# Mutations in a nanobody against a bacterial SMI1/KNR4 protein

The nanobody covers a mixed surface of helices, strands and glycine-rich loops on its target, a bacterial protein of the SMI1/KNR4 (SUKH-1) family. All structures and binding outcomes here are computed predictions, and none has been measured in an experiment.

Target sequence: MSLTMNPPPLSEAVEIFLSRVDFTLPEGYERFIRSSNGAEGFLKNAYVILWPIEDLFTHNEGYRVEEYAPGFFIIGSDGGGTSYAVDKQTGALYEMPFIGMSREEASWVAKDFDDFIDRA

Starting nanobody: EVQLVESGGGVVQPGRSLRLSCAASGFTISSHPMSWVRQAPGKGLEWIGDILPSGFINYNPSLKSLVTISRDDSTNTLYLQMNSLRAEDTAIYYCAKAEEIAGSMGLLWGKGTLVTVSS

A model of the two together, with the target as the first chain:
Amino acid sequence: MSLTMNPPPLSEAVEIFLSRVDFTLPEGYERFIRSSNGAEGFLKNAYVILWPIEDLFTHNEGYRVEEYAPGFFIIGSDGGGTSYAVDKQTGALYEMPFIGMSREEASWVAKDFDDFIDRA
Amino acid sequence: EVQLVESGGGVVQPGRSLRLSCAASGFTISSHPMSWVRQAPGKGLEWIGDILPSGFINYNPSLKSLVTISRDDSTNTLYLQMNSLRAEDTAIYYCAKAEEIAGSMGLLWGKGTLVTVSS
Repeated sequence: MSLTMNPPPLSEAVEIFLSRVDFTLPEGYERFIRSSNGAEGFLKNAYVILWPIEDLFTHNEGYRVEEYAPGFFIIGSDGGGTSYAVDKQTGALYEMPFIGMSREEASWVAKDFDDFIDRA
Repeated sequence: EVQLVESGGGVVQPGRSLRLSCAASGFTISSHPMSWVRQAPGKGLEWIGDILPSGFINYNPSLKSLVTISRDDSTNTLYLQMNSLRAEDTAIYYCAKAEEIAGSMGLLWGKGTLVTVSS
């Protein structure tokens, strides 16, 4: 595995994060964050940065994701100006630009988080 | 009227430093994600990074050790500090903001400022 995994979050941080989530968090992603509070590295041909859970809501608020791309929740980036987002309704993974963000600019990447980790 | 104006470009020797400015008017830069991008001759756009309203900065990992993004809210100005410049850093540098324009989600761009790294 070419991802560098962060240490697990504190149990309290997970509880706070989950209490704020207003959609069904994809099971694979929930499992991931319990053991690794983010990660960074190469997955096959893509660079992936997964953000710590403590930063996720502040980042999504700062990018105004609900305004520009309603229904997405960003969990990381490729380090080159592209975000990786979960579709809140389906649990699928999309990529979309930080600059010029919209649902129209979003591209499907994977059916769920486990698929995303395997494909990249 | 919303405007972004970059400045501070020019010809510099390799190994030197340069600070670029992006003066914003018509909106408060601390209320939006603000980005730096560049375009080298014959290349596509390369995202350098952005600064969020919270002050958090996301960097392109390949450039992270060479650049620093900051902003001065009192002057409504975004900065890009570049260090240890190399010939491959020759590019037009732009600041950008996401904005709804003419019924679509677009970018507000500055005019760009040219940086040429040459001996």

Residues are numbered sequentially along each chain, without an antibody numbering scheme. At the start, the target's helical Tyr63 is surrounded by residues from the nanobody's first two binding loops: Pro33 in CDR1, and Asp50, Leu52 and Asn58 in CDR2. The nanobody's Ser35 and Leu107 meet target Ile99, while its framework residue Trp47 lies on the target's Gly79–Gly81 loop. Each mutant is made from, and compared with, the best design so far, called the reference.

1. Leucine in place of Pro33, with histidine in place of Asn58, is predicted to impair binding severely. In the reference, the proline rests against target Tyr63 and the asparagine hydrogen-bonds to it. The mutant cannot be placed reliably on the target. Disturbing the tyrosine's surroundings is a plausible cause, but neither mutation can be blamed individually.

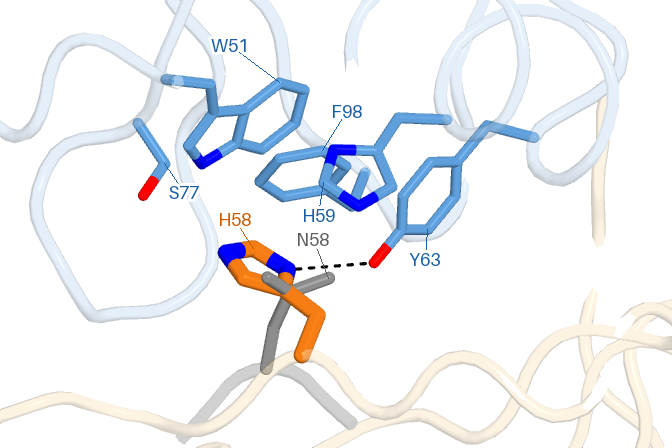
Histidine (orange) in place of Asn58 (gray), with target residues in blue, including His59 and Tyr63. Dashes in these pictures mark polar contacts in a single prediction; the description keeps to bonds found in a majority of the models.

2. With leucine in place of Phe56, predicted affinity increases. The CDR2 phenylalanine lies against target His59, whereas leucine also reaches target Asp55 and Thr58. Elsewhere, nanobody Asn58 gains a hydrogen bond to that histidine, and nanobody Asn60 meets target Gly79. A smaller, branched side chain may fit this helical surface better than a flat ring. This mutant becomes the reference.

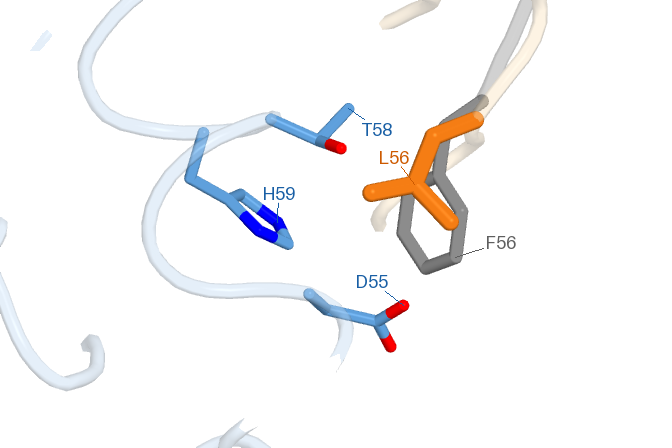
Leucine in place of Phe56, with target Asp55, Thr58 and His59.

3. Alanine in place of Ser54 is predicted to be tolerated, with little change either way. Both side chains only graze target Thr58, suggesting that this CDR2 hydroxyl contributes little. Nanobody Met105 gains contacts with target Tyr63 and Gly100, while nanobody Asn60 loses its packing. The serine stays.

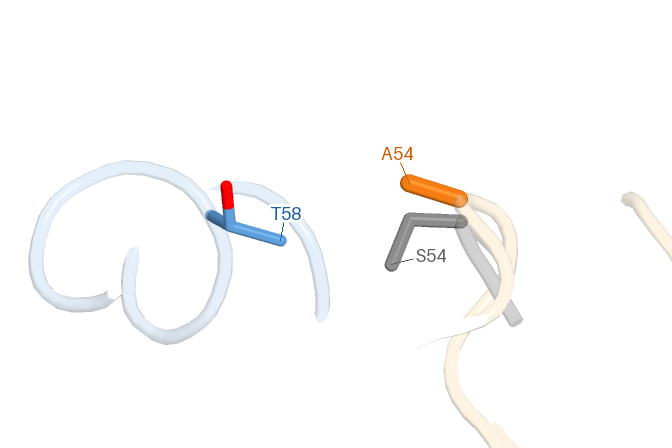
Alanine in place of Ser54, with target Thr58.

4. Leucine in place of both Pro33 and Asp50 is strongly disfavored by the calculation. Both original residues touch target Tyr63, and the aspartate also hydrogen-bonds to it, which a leucine side chain cannot do. Losing that bond may matter, although the mutant yields no dependable complex to inspect.

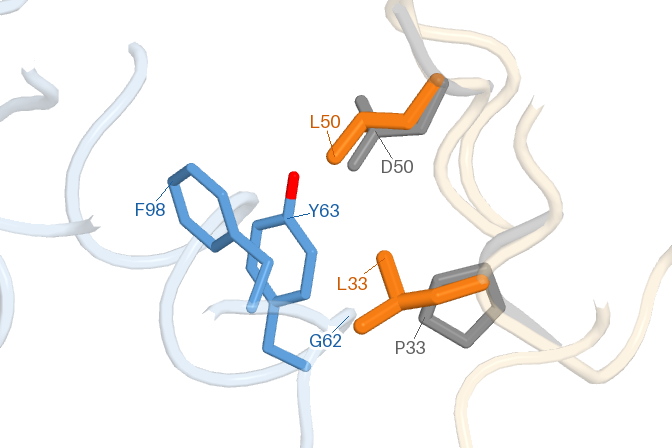
Leucines in place of Pro33 and Asp50, overlaid on the reference pose, with target Gly62, Tyr63 and Phe98.

5. Isoleucine in place of Pro33, with phenylalanine in place of Leu56, is far inferior by the score. The pair alters a neighbor of target Tyr63 and removes the leucine's broader contact around target His59, leaving the binding mode uncertain. Because the starting design docks with Phe56, suspicion falls mainly on position 33.

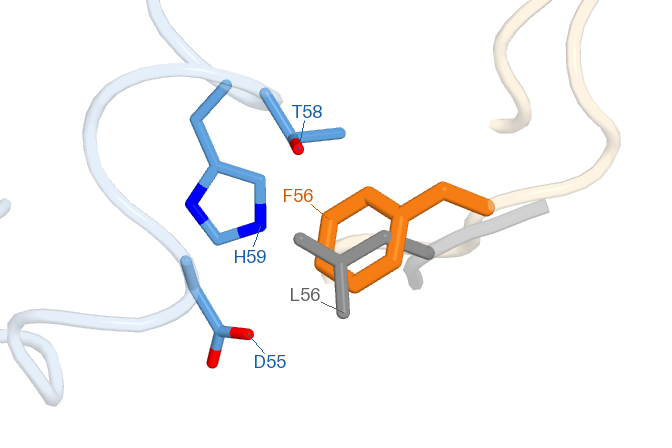
Phenylalanine in place of Leu56, with target Asp55, Thr58 and His59.

6. Aspartate in place of Ala102 and asparagine in place of Leu107, both in CDR3, are predicted to improve binding greatly. Position 102 has no stable target contact before or after, and the asparagine touches target Ile99 as the leucine does. The nanobody's framework Trp109 joins in against that isoleucine, while its Met105 leaves target Tyr68. The added packing may help, but the contacts do not fully explain so large a gain. Both mutations are carried forward.

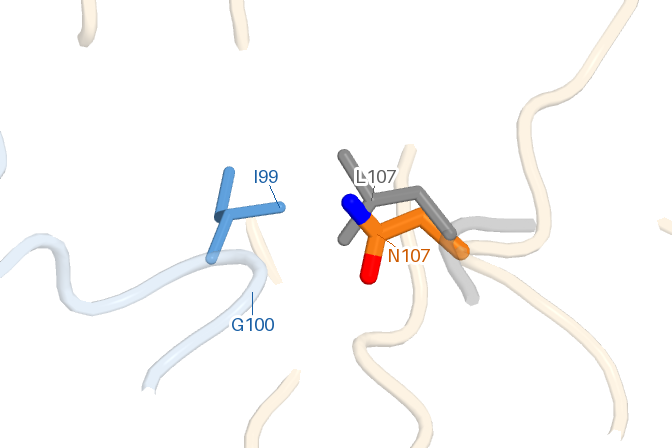
Asparagine in place of Leu107, with target Ile99 and Gly100.

7. With tyrosine in place of His32 and isoleucine in place of Pro33, predicted affinity decreases sharply. The histidine's faint contact with target Arg64 disappears, and the isoleucine touches target Gly62 as well as Tyr63. The nanobody shifts, gaining CDR3 contacts but losing the packing of its Ser35, Asp50 and Pro53 against target Ile99, Tyr63 and Gly62, respectively. A change in CDR1 thus appears able to unsettle much of the interface.

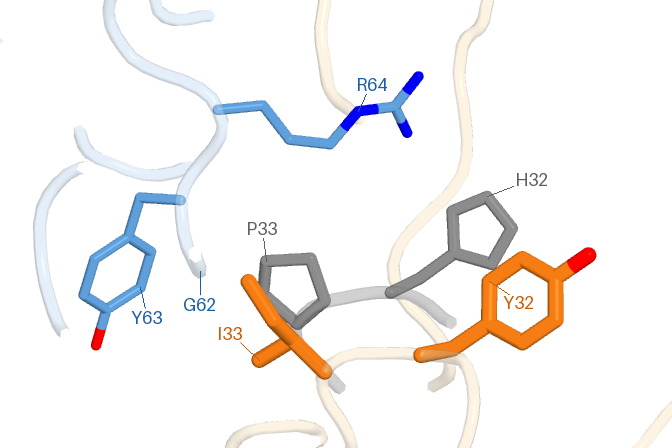
Tyrosine in place of His32 and isoleucine in place of Pro33, with target Gly62, Tyr63 and Arg64.

8. Leucine in place of Asp50, with glycine in place of Asn58, is predicted to be highly damaging. The original side chains both hydrogen-bond to target Tyr63, and the asparagine also bonds to target His59. Neither replacement has a side chain capable of this, and no convincing complex emerges. Since nanobody Pro33 is intact, this polar pair seems important in itself.

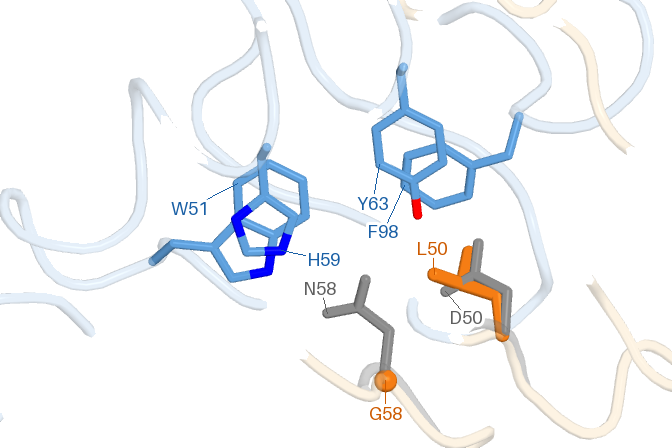
Leucine in place of Asp50 and glycine in place of Asn58, overlaid on the reference pose, with target His59 and Tyr63.

9. Leucine in place of Pro53 is inferior by the score. The CDR2 proline sits against target Gly62, whereas leucine only brushes that glycine and target Arg64. Nanobody Leu52 takes up contact with the glycine, but nanobody Leu56 loses target Thr58. Proline's compact, rigid ring probably holds the loop in a shape better suited to the helix.

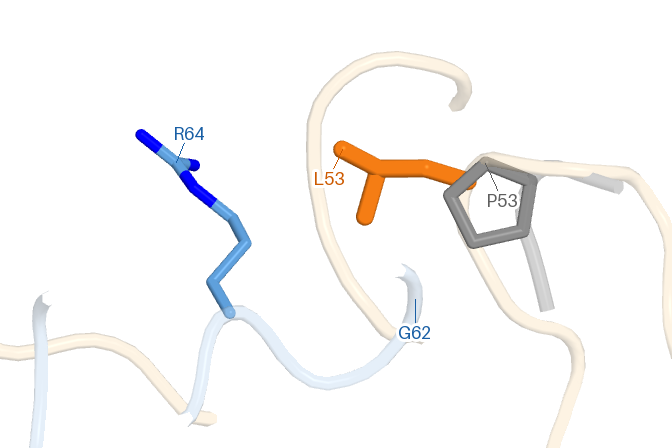
Leucine in place of Pro53, with target Gly62 and Arg64.

10. Proline in place of Glu100, with methionine in place of Gly103, is favored by the calculation. The glutamate scarcely reaches target Tyr68, while proline nestles against target Tyr68 and Met101. Next door, nanobody Glu99 gains a salt bridge with target Arg64. Position 103 makes no lasting contact in either form. Proline may supply nonpolar surface and steady CDR3, though its effect is not isolated. Both mutations enter the reference.

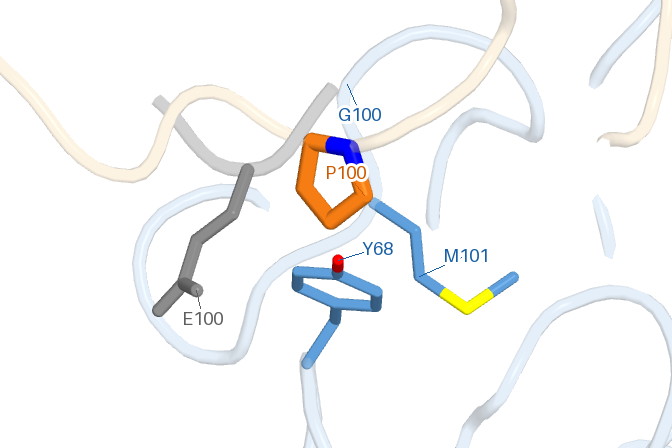
Proline in place of Glu100, with target Tyr68, Gly100 and Met101.

11. Serine in place of Ala98, with leucine in place of Asn107, leaves predicted affinity essentially unchanged. Serine keeps alanine's contact with target Ile99 and its hydrogen bond to target Gly100, which uses only backbone atoms. Leucine touches both target residues, where asparagine touches just the isoleucine. This hints that asparagine alone does not account for the gain in mutant 6. The reference stands.

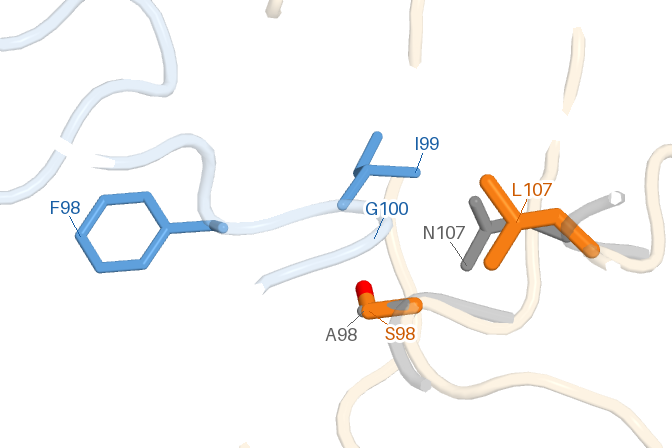
Serine in place of Ala98 and leucine in place of Asn107, with target Phe98, Ile99 and Gly100.

12. Leucine in place of Pro33, with glutamine in place of Glu99, is predicted to impair binding. Leucine still meets target Tyr63. Glutamine stays against target Tyr68 but, being uncharged, trades the salt bridge with target Arg64 for hydrogen bonds to the target backbone at Gly62 and Tyr63. CDR2 packing also rearranges. The lost charge pair, the lost proline or both could be responsible.

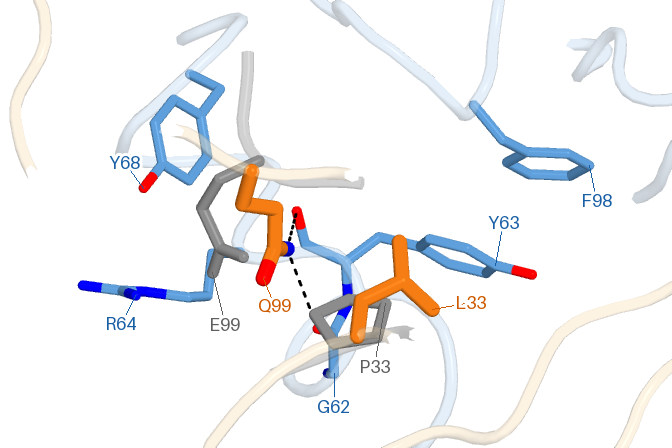
Leucine in place of Pro33 and glutamine in place of Glu99, with target Tyr63, Arg64 and Tyr68.

13. Asparagine in place of Pro33, with isoleucine in place of Leu52, is disfavored by the calculation. Asparagine keeps the contact with target Tyr63, and isoleucine adds target Thr58 and Gly62 to the leucine's partners, His59 and Tyr63. The contacts do not explain the decline, which might reflect a more flexible CDR1.

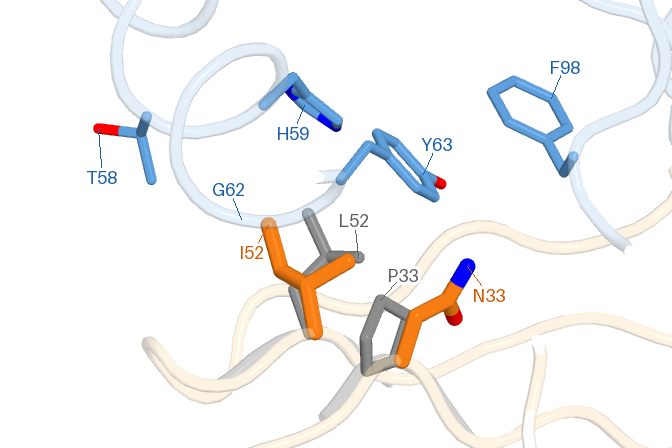
Asparagine in place of Pro33 and isoleucine in place of Leu52, with target Thr58, His59, Gly62 and Tyr63.

14. With tryptophan in place of Pro33, predicted affinity decreases steeply. Proline fits against target Tyr63, but the tryptophan mutant has no well-defined position on the target. This single mutation shows that a change here is enough to disrupt the modelled complex, presumably through excess bulk, lost backbone restraint or both.

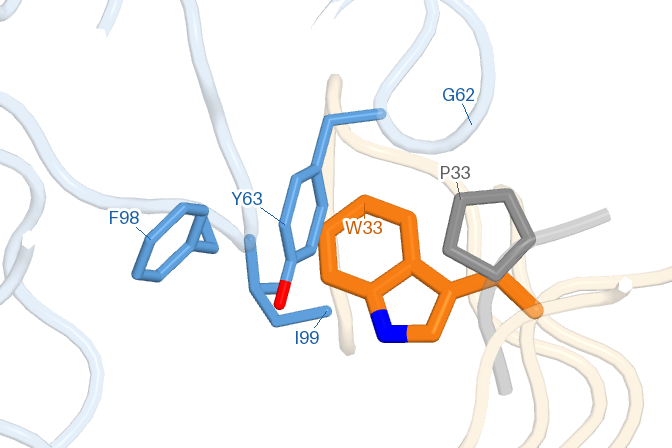
Tryptophan in place of Pro33, with target Gly62, Tyr63, Phe98 and Ile99.

15. Arginine in place of Ser35, with glutamate in place of Ala98, is predicted to be severely damaging. Both small residues lie against target Ile99, and the alanine's backbone bonds to that of target Gly100. No trustworthy arrangement is found for the mutant. Long, charged side chains probably lack both room and water beside this hydrophobic residue.

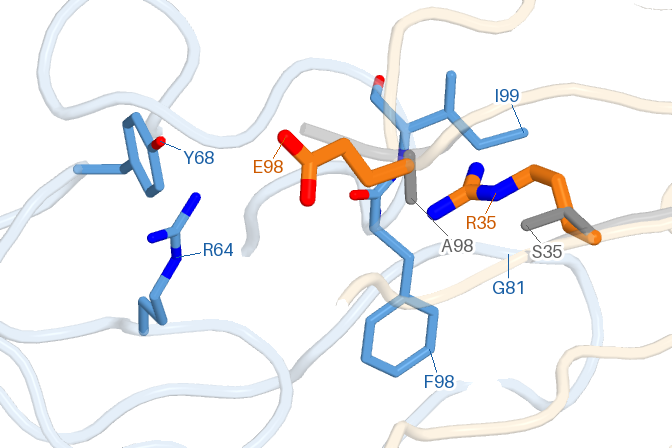
Arginine in place of Ser35 and glutamate in place of Ala98, overlaid on the reference pose, with target Phe98 and Ile99.

16. Arginine in place of Leu56 is far inferior by the score. Leucine covers target Thr58 and His59, whereas the mutant's placement is too uncertain to interpret. With phenylalanine workable here and leucine preferred, the site appears to suit moderate nonpolar bulk better than a long, positively charged side chain.

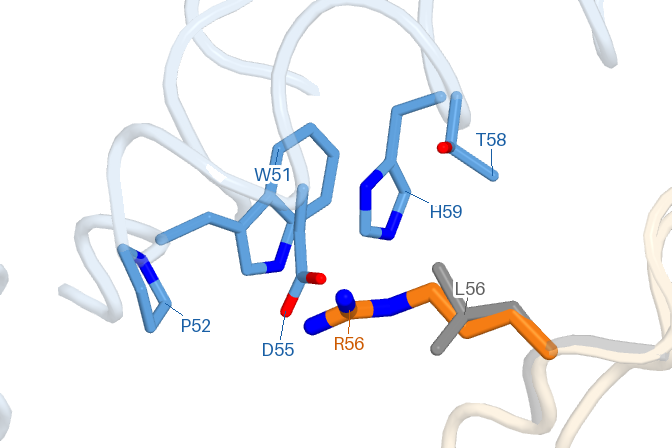
Arginine in place of Leu56, overlaid on the reference pose, with target Asp55, Thr58 and His59.

The best design overall is mutant 10, with a confidently modelled interface and predicted binding far better than the start. It carries leucine in place of Phe56, proline in place of Glu100, aspartate in place of Ala102, methionine in place of Gly103 and asparagine in place of Leu107.

Final nanobody: EVQLVESGGGVVQPGRSLRLSCAASGFTISSHPMSWVRQAPGKGLEWIGDILPSGLINYNPSLKSLVTISRDDSTNTLYLQMNSLRAEDTAIYYCAKAEPIDMSMGNLWGKGTLVTVSS

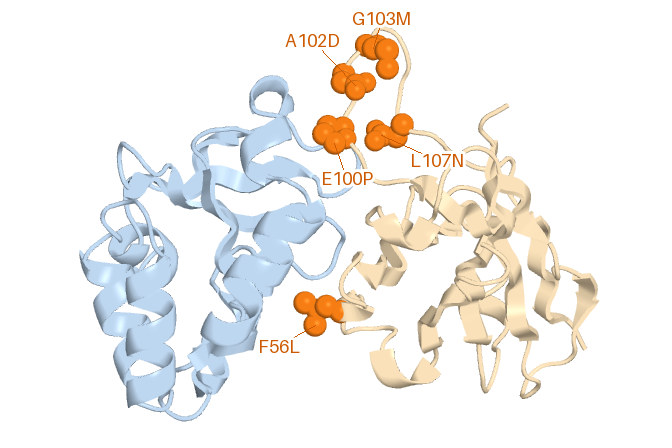
The final complex, with the target pale blue, the nanobody pale orange and side chains that differ from the start as orange spheres.

The predictions favor a binder that surrounds target Tyr63 and His59 with compact packing and hydrogen bonds. On the nanobody, that means prolines at 33 and 53, leucines at 52 and 56, and the polar pair Asp50 and Asn58. Its framework Trp47 and Pro61 cover the neighboring glycine loop and strand, though neither is varied here.

Around target Ile99, the calculations favor small residues at nanobody positions 35 and 98, with its Trp109 alongside and either asparagine or leucine at 107. In the preferred CDR3, Glu99 pairs with target Arg64 and Pro100 meets target Tyr68 and Met101. The nanobody's Asp102 and Met103 belong to favored pairs but have no clear contact role. The changes to avoid, by these predictions, are replacing nanobody Pro33 or Pro53, stripping the hydrogen bonds from its positions 50 and 58, and placing long, charged side chains at 56 or at 35 and 98 together.